Nanobody substitutions against a Bacillota GNAT family N-acetyltransferase

The target was a GNAT family N-acetyltransferase from Bacillota.

Target sequence: MVTISFKADENRSIALDENIEIGECTYQVSDGIWVINHTFVEPEYGGQGIAKQLVDNIIWQAREANTKVSATCSYAINLFNKTDDYNDVLIDD

Starting nanobody, numbered sequentially along the chain: QLQLVESGGGLVQAGGSMRLSCAASRNFIILEMGWHRQAPGKQRELVAKILFENTDYADSVKGRFTISRDNTKNTVYLQMNSLKVEDTAVYYCAATVKRTGKTYWGQGTQVTVSS

Folding the sequences together gives this model.
């Protein structure tokens, strides 16, 4: 059973299988926006949508905090580009 | 807000090579990036553009120029090989922001190819 948790003090969401961390998504705060800079899932857990759940947890937190989001990691950049579902939180001009 | 800074231009002999770079000044999610050029007295024309893994080139540069991009740096590159005097122009970087669909332009960098 994989669960997603948010570690606000660490600027990251984590994926746990029981008590074992098997994935994470981190961000850095820059000029008041959250910049997702790392997304990782252990290879044996790949293909299960865990990376998206990690990012979505951060997006949910950003919406609650009324904060804009951007990304420098390849997973998050590709995710944000392939759909309009996140446009409400993406930074614009 | 979004600013694009081109670099790498200059003077090169015909048959030579040159690489242009363009970096965004802020972290926007950028959908498409590309290069255009404008020779004196002529209209600006598309040179190359890149969207995800899909690239498109003007016929006049196909096989000689290669566009590439590092999305983690919001940076696009143009590798120009087998340069001709006809390639002399100001080269402009372009980027289209995902959220708005708005296209931003760099200030341009001069490329001069001498015979």
């Amino acid at each position: 059973m994989v669960t997603i948790s948010f570690k606000a003090d660490e600027n990251r969401s984590i994926a746990l299988d029981e008590n074992i961390e098997i994935g994470e998504c981190t961000y850095q705060v820059s000029d008041g926006i959250w910049v997702i800079n790392h997304t990782f899932v252990e290879p044996e857990y790949g293909g299960q949508g865990i990376a998206k759940q990690l990012v979505d947890n951060i997006i949910w937190q950003a919406r609650e905090a009324n904060t804009k989001v951007s990304a420098t990691c390849s997973y998050a950049i590709n995710l944000f580009n392939k759909t309009d579902d996140y446009n409400d939180v993406l930074i614009d001009d | 807000q979004l600013q694009l800074v081109e670099s790498g231009g200059g003077l090169v002999q015909a048959g030579g090579s040159m690489r242009l770079s363009c970096a965004a000044s802020r972290n926007f999610i950028i959908l498409e990036m590309g290069w255009h050029r404008q020779a004196p007295g002529k209209q600006r024309e598309l040179v190359a553009k890149i969207l995800f893994e899909n690239t498109d080139y003007a016929d006049s540069v196909k096989g000689r120029f290669t566009i590439s991009r590092d999305n983690t740096k919001n940076t696009v590159y143009l590798q120009m090989n087998s340069l001709k005097v006809e390639d002399t122009a100001v080269y402009y970087c372009a980027a289209t922001v995902k959220r708005t669909g708005k296209t931003y332009w760099g200030q341009g960098t001069q490329v001069t190819v001498s015979s």

All structures and binding effects described here were computed, and none was measured.

Trial 1 combined N27S and I29K in the binder's CDR1. Asn27 had made a backbone hydrogen bond to target Ser70, and Ile29 had rested against target Ala71, Phe80 and Leu90. The variant was predicted to be less able to bind than the start. It had no reliable pose, but a charge in that hydrophobic patch may have been costly.

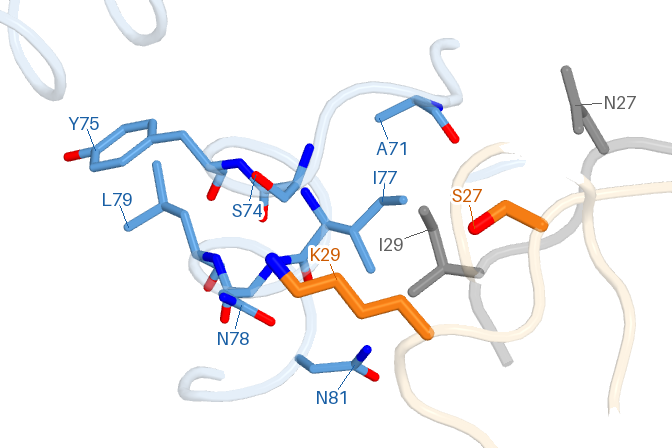
I29K and N27S on the earlier pose near target Ala71 and Ile77, with old side chains gray, new ones orange and target residues blue. Each close-up shows one of several predicted models, with close polar atoms joined by dashes; the description keeps to bonds found in a majority of the models.

Trial 2 made I29V alone, at the residue touching target Ala71, Phe80 and Leu90. Predicted affinity sank below the running best. The new contacts were uncertain, though valine, one carbon smaller, may have filled the patch less well.

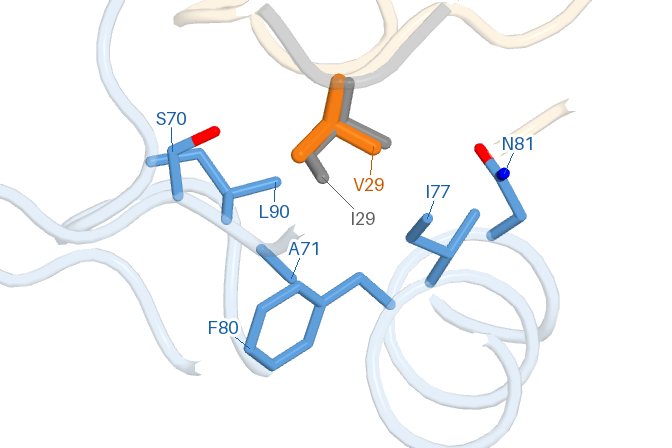
I29V beside target Ala71, Phe80 and Leu90.

Trial 3 paired I29E, at the same patch, with R99Y in CDR3. Arg99 had formed a salt bridge with target Asp92 and hydrogen bonds to the backbone of target Asn87, Asp88 and Leu90. The variant was expected to lose affinity. No dependable pose emerged, and either burying an acid or removing the salt bridge could have been responsible.

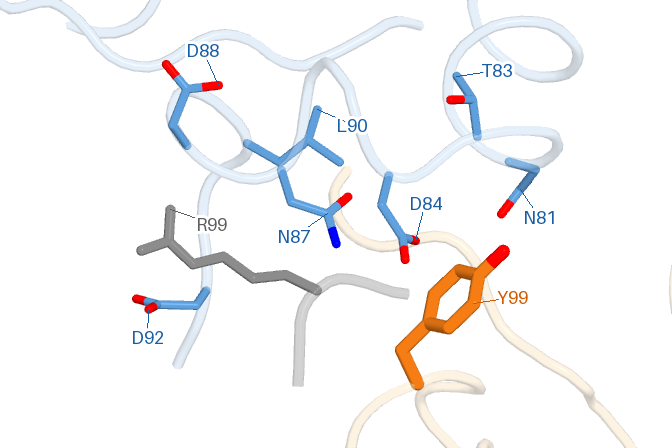
R99Y on the earlier pose near target Asn87, Leu90 and Asp92.

Trial 4 joined I29Y, again at the hydrophobic patch, to Y104K in CDR3, where Tyr104 had lain against target Asp93 and hydrogen-bonded to it. The computed call was that binding went down. The variant could not be placed with confidence, and crowding by Tyr29 could not be separated from the loss of Tyr104.

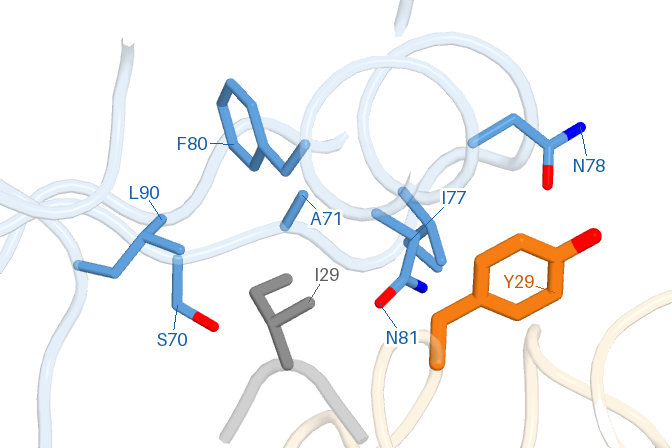
I29Y on the earlier pose near target Ala71, Phe80 and Leu90.

Trial 5 made R99K, replacing the arginine that held target Asp92 and the nearby backbone. The modelled effect was favorable for binding, and the variant became the running best. Lys99 kept the salt bridge and the bonds to target Asn87 and Leu90, lost the bond to Asp88, and added packing against Asn87. A slimmer cation perhaps fitted better, although it remained near the like charge of target Lys68.

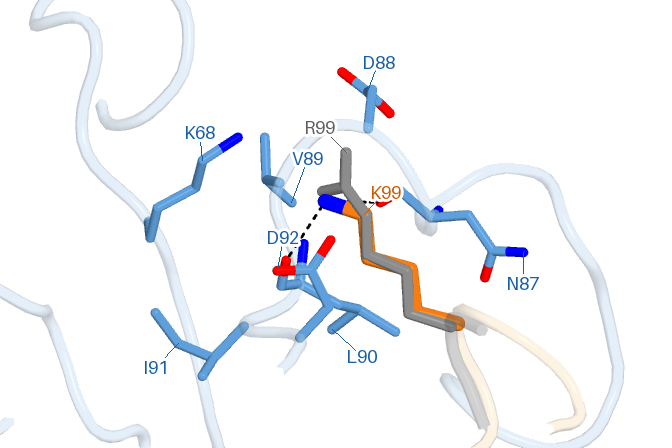
R99K among target Lys68, Asn87, Leu90 and Asp92.

Trial 6 made K98F in CDR3. Lys98 had formed a salt bridge with target Asp84 and hydrogen bonds to the backbone of target Asn81 and Thr83. After K98F, the binder showed a predicted loss in affinity. Its pose was uncertain, but phenylalanine could supply none of those polar interactions, a likely cause.

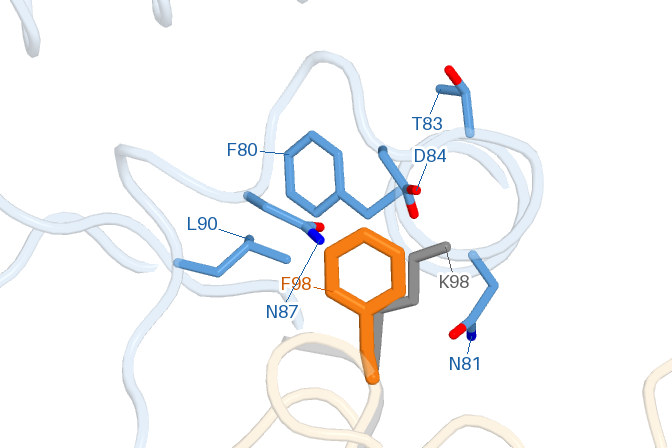
K98F on the earlier pose near target Asn81, Thr83 and Asp84.

Trial 7 combined K98F, at the partner of target Asp84, with F28K in CDR1, where Phe28 had touched target Ile91, Asp92 and Asp93. The pair was predicted to leave the binder far less able to bind, and gave no trustworthy pose. The drop exceeded that of K98F alone, suggesting that nonpolar packing at position 28 mattered despite the neighboring acids.

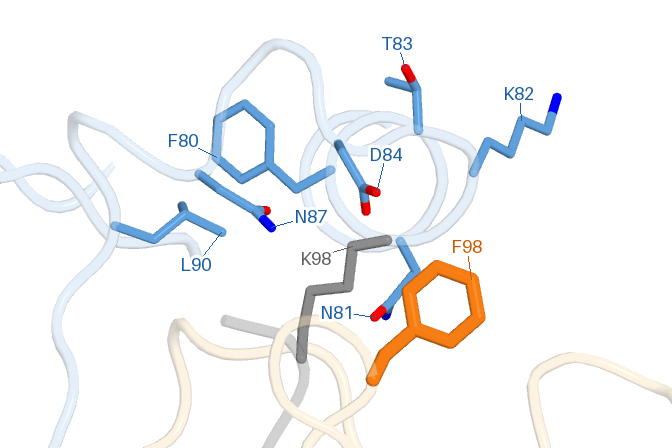
K98F on the earlier pose near target Phe80, Asn81 and Asp84.

Trial 8 made T100S in CDR3, where Thr100 had only grazed target Asp92. Computed affinity rose above the running best, and the substitution was carried forward with R99K. Ser100 hydrogen-bonded to target Asp93, which binder Val97 now also touched, while contacts from Phe28 to target Asp92 and from Lys99 to target Asn87 loosened. Removing the methyl group may have let the hydroxyl reach the acid.

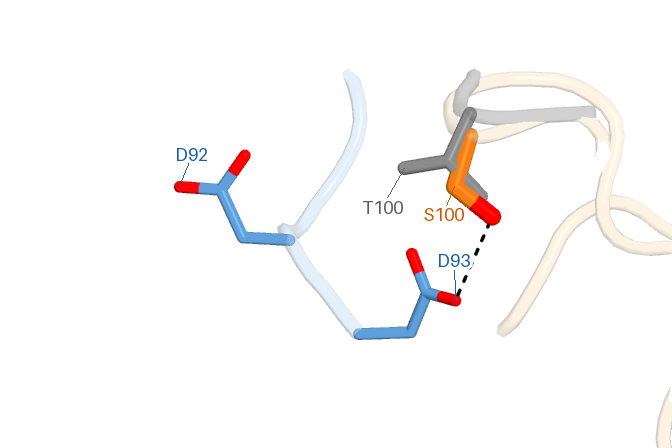
T100S beside target Asp92 and Asp93.

Trial 9 made L31H in CDR1, where Leu31 had leaned on target Asn81. The variant was expected to lose a great deal of affinity. No reliable pose showed why, though a rigid, polar ring may have fitted poorly in leucine's place.

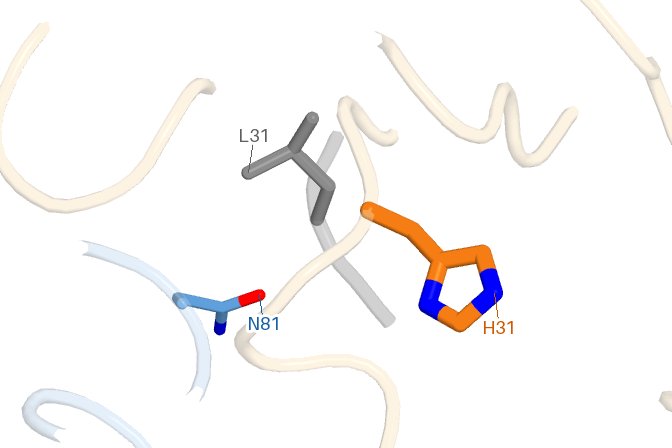
L31H on the earlier pose beside target Asn81.

Trial 10 combined I29V and K98N. Ile29 had contacted target Phe80 and Leu90, and Lys98 had engaged target Asn81, Thr83 and Asp84. The computed call was that binding went sharply down. Val29 lay against target Ser70 and Ile77 instead, with a backbone hydrogen bond to Ser70, while Asn98 only brushed target Phe80 and Asn81. Losing both the original hydrophobic contacts and the salt bridge probably compounded the cost.

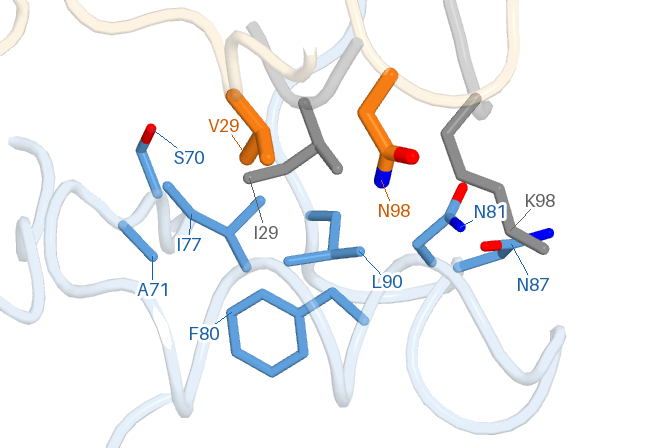
I29V and K98N near target Ser70, Ile77, Phe80 and Asn81.

Trial 11 paired I30V in CDR1 with Y104G. Ile30 had made a backbone hydrogen bond to target Asn81, and Tyr104 had held target Asp93. The modelled effect was strongly unfavorable for binding, and the pose was unresolved. Glycine removed both ring and hydroxyl, a plausible cause, but a share for I30V could not be excluded.

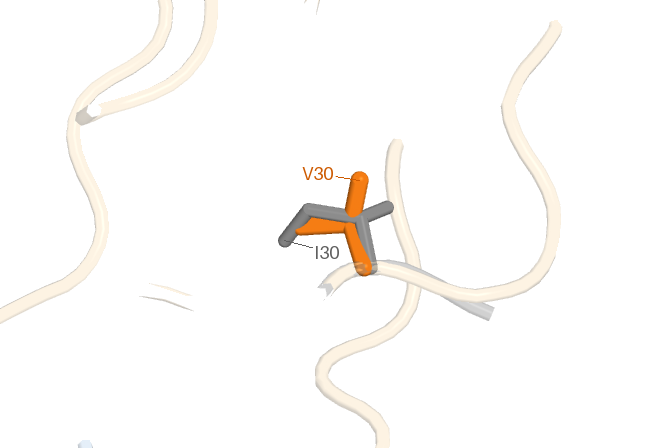
I30V, with no target residue close enough to be drawn.

Trial 12 made K99S, at the lysine that paired with target Asp92 and bonded to the backbone of target Asn87 and Leu90. After K99S, the binder showed a predicted loss in affinity. Ser99 traded those bonds for one to the backbone of target Ile91. Binder Ser100 and Tyr104 also lost their hydrogen bonds to target Asp93, and new contacts there from binder Gln1 and Leu2 apparently did not compensate.

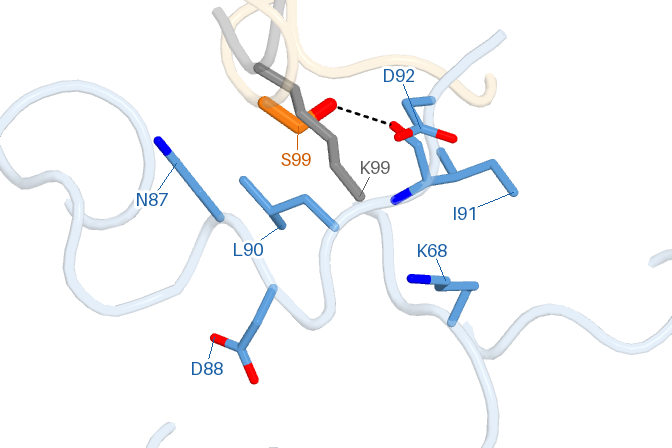
K99S near target Asn87, Leu90, Ile91 and Asp92.

Trial 13 combined L31I and S100A. Leu31 had touched target Asn81, and Ser100 had hydrogen-bonded to target Asp93. The variant was predicted to be much less able to bind. With no dependable pose, the missing hydroxyl and the altered branching at position 31 both remained possible causes.

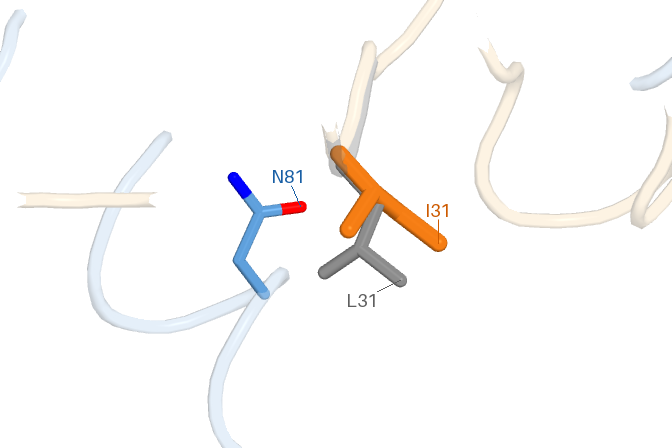
L31I beside target Asn81.

Trial 14 made N27L and F28L. Asn27 had touched target Ile33 and made a backbone hydrogen bond to target Ser70, while Phe28 had rested on target Ile91 and Asp93. Predicted affinity rose above the running best, and both substitutions were kept. Leu27 retained the backbone bond and packed against target Thr72, Leu28 preserved the phenylalanine's contacts, and binder Arg26 gained a hydrogen bond to the backbone of target Asp92. The loop may have seated better, though neither substitution could be credited alone.

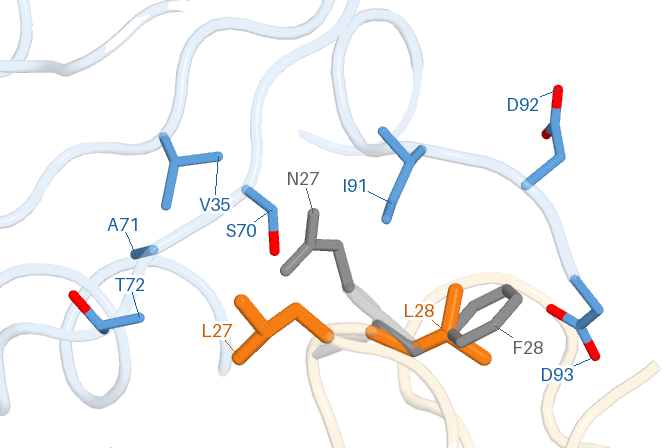
N27L and F28L near target Ser70, Thr72, Ile91 and Asp93.

Trial 15 paired L28I with K98F. Leu28 had contacted target Ile91 and Asp93, and Lys98 had engaged target Asn81, Thr83 and Asp84. The variant was expected to lose much of its affinity. In a shifted pose, Ile28 kept the same partners and Phe98 met target Ile77, Phe80 and Asn81, while binder Ile29 left target Phe80 and Leu90. That displacement probably added to the cost of the missing salt bridge.

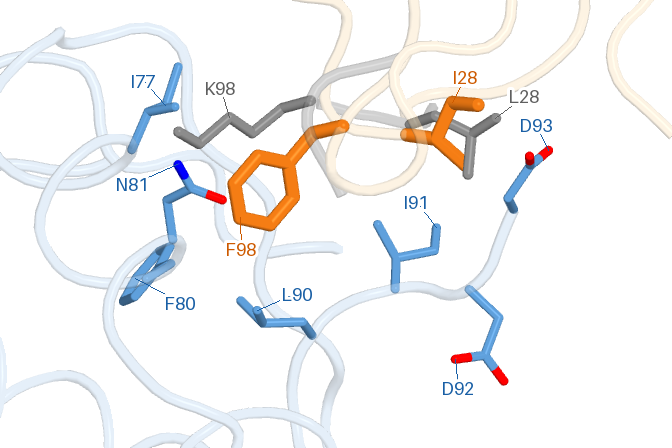
K98F and L28I near target Phe80, Asn81 and Ile91, with the old binder laid onto the new pose.

Trial 16 made K98F alone, replacing the lysine bonded to target Thr83 and Asp84. The computed call was that binding went down. Phe98 lay against target Phe80, Asn81 and Leu90, but binder Ile29 lost target Phe80 and binder Ile30 lost its bond to target Asn81. The ring seemed to compete with Ile29 without repaying the lost polar bonds. The milder drop than in trial 15 suggested that L28I had added harm there.

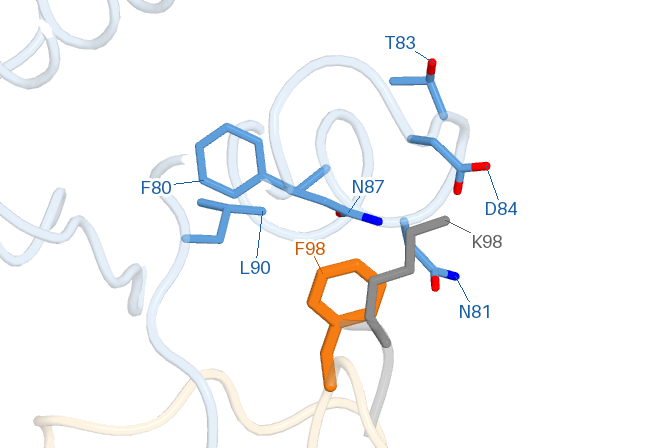
K98F near target Phe80, Asn81, Asp84 and Leu90.

The best design overall came from trial 14. It carried N27L, F28L, R99K and T100S, and was predicted to bind far better than the start, with a confidently modelled interface.

Final sequence: QLQLVESGGGLVQAGGSMRLSCAASRLLIILEMGWHRQAPGKQRELVAKILFENTDYADSVKGRFTISRDNTKNTVYLQMNSLKVEDTAVYYCAATVKKSGKTYWGQGTQVTVSS

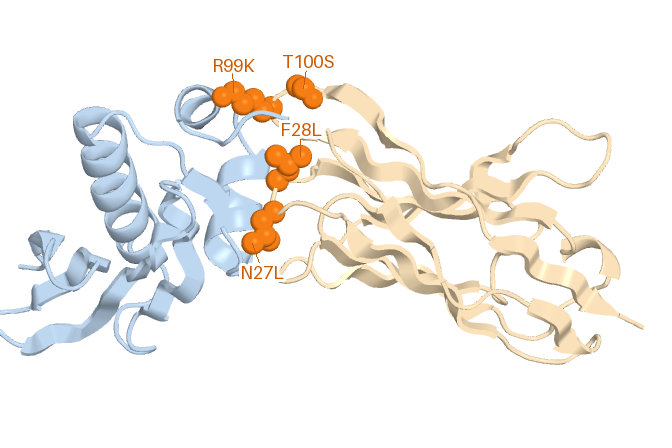
The whole final complex, with the target pale blue, the binder pale orange and side chains that differ from the start as orange spheres.

Against this target, the predictions favored a hydrophobic CDR1. That meant isoleucine at binder position 29 for target Ala71, Phe80 and Leu90, leucine at 31 against target Asn81, and leucines together at 27 and 28 beside target Thr72 and Ile91. In CDR3 they favored charges and hydroxyls matched to the target's acids: Lys98 for target Asp84, Lys99 for target Asp92, and Ser100 and Tyr104 for target Asp93.

The predictions argued against shrinking binder Ile29, or placing histidine at 31, phenylalanine at 98 or serine at 99. Charged or aromatic residues at 29, lysine or isoleucine at 28, and replacements for Tyr104 also looked best avoided, although that evidence came only from paired substitutions.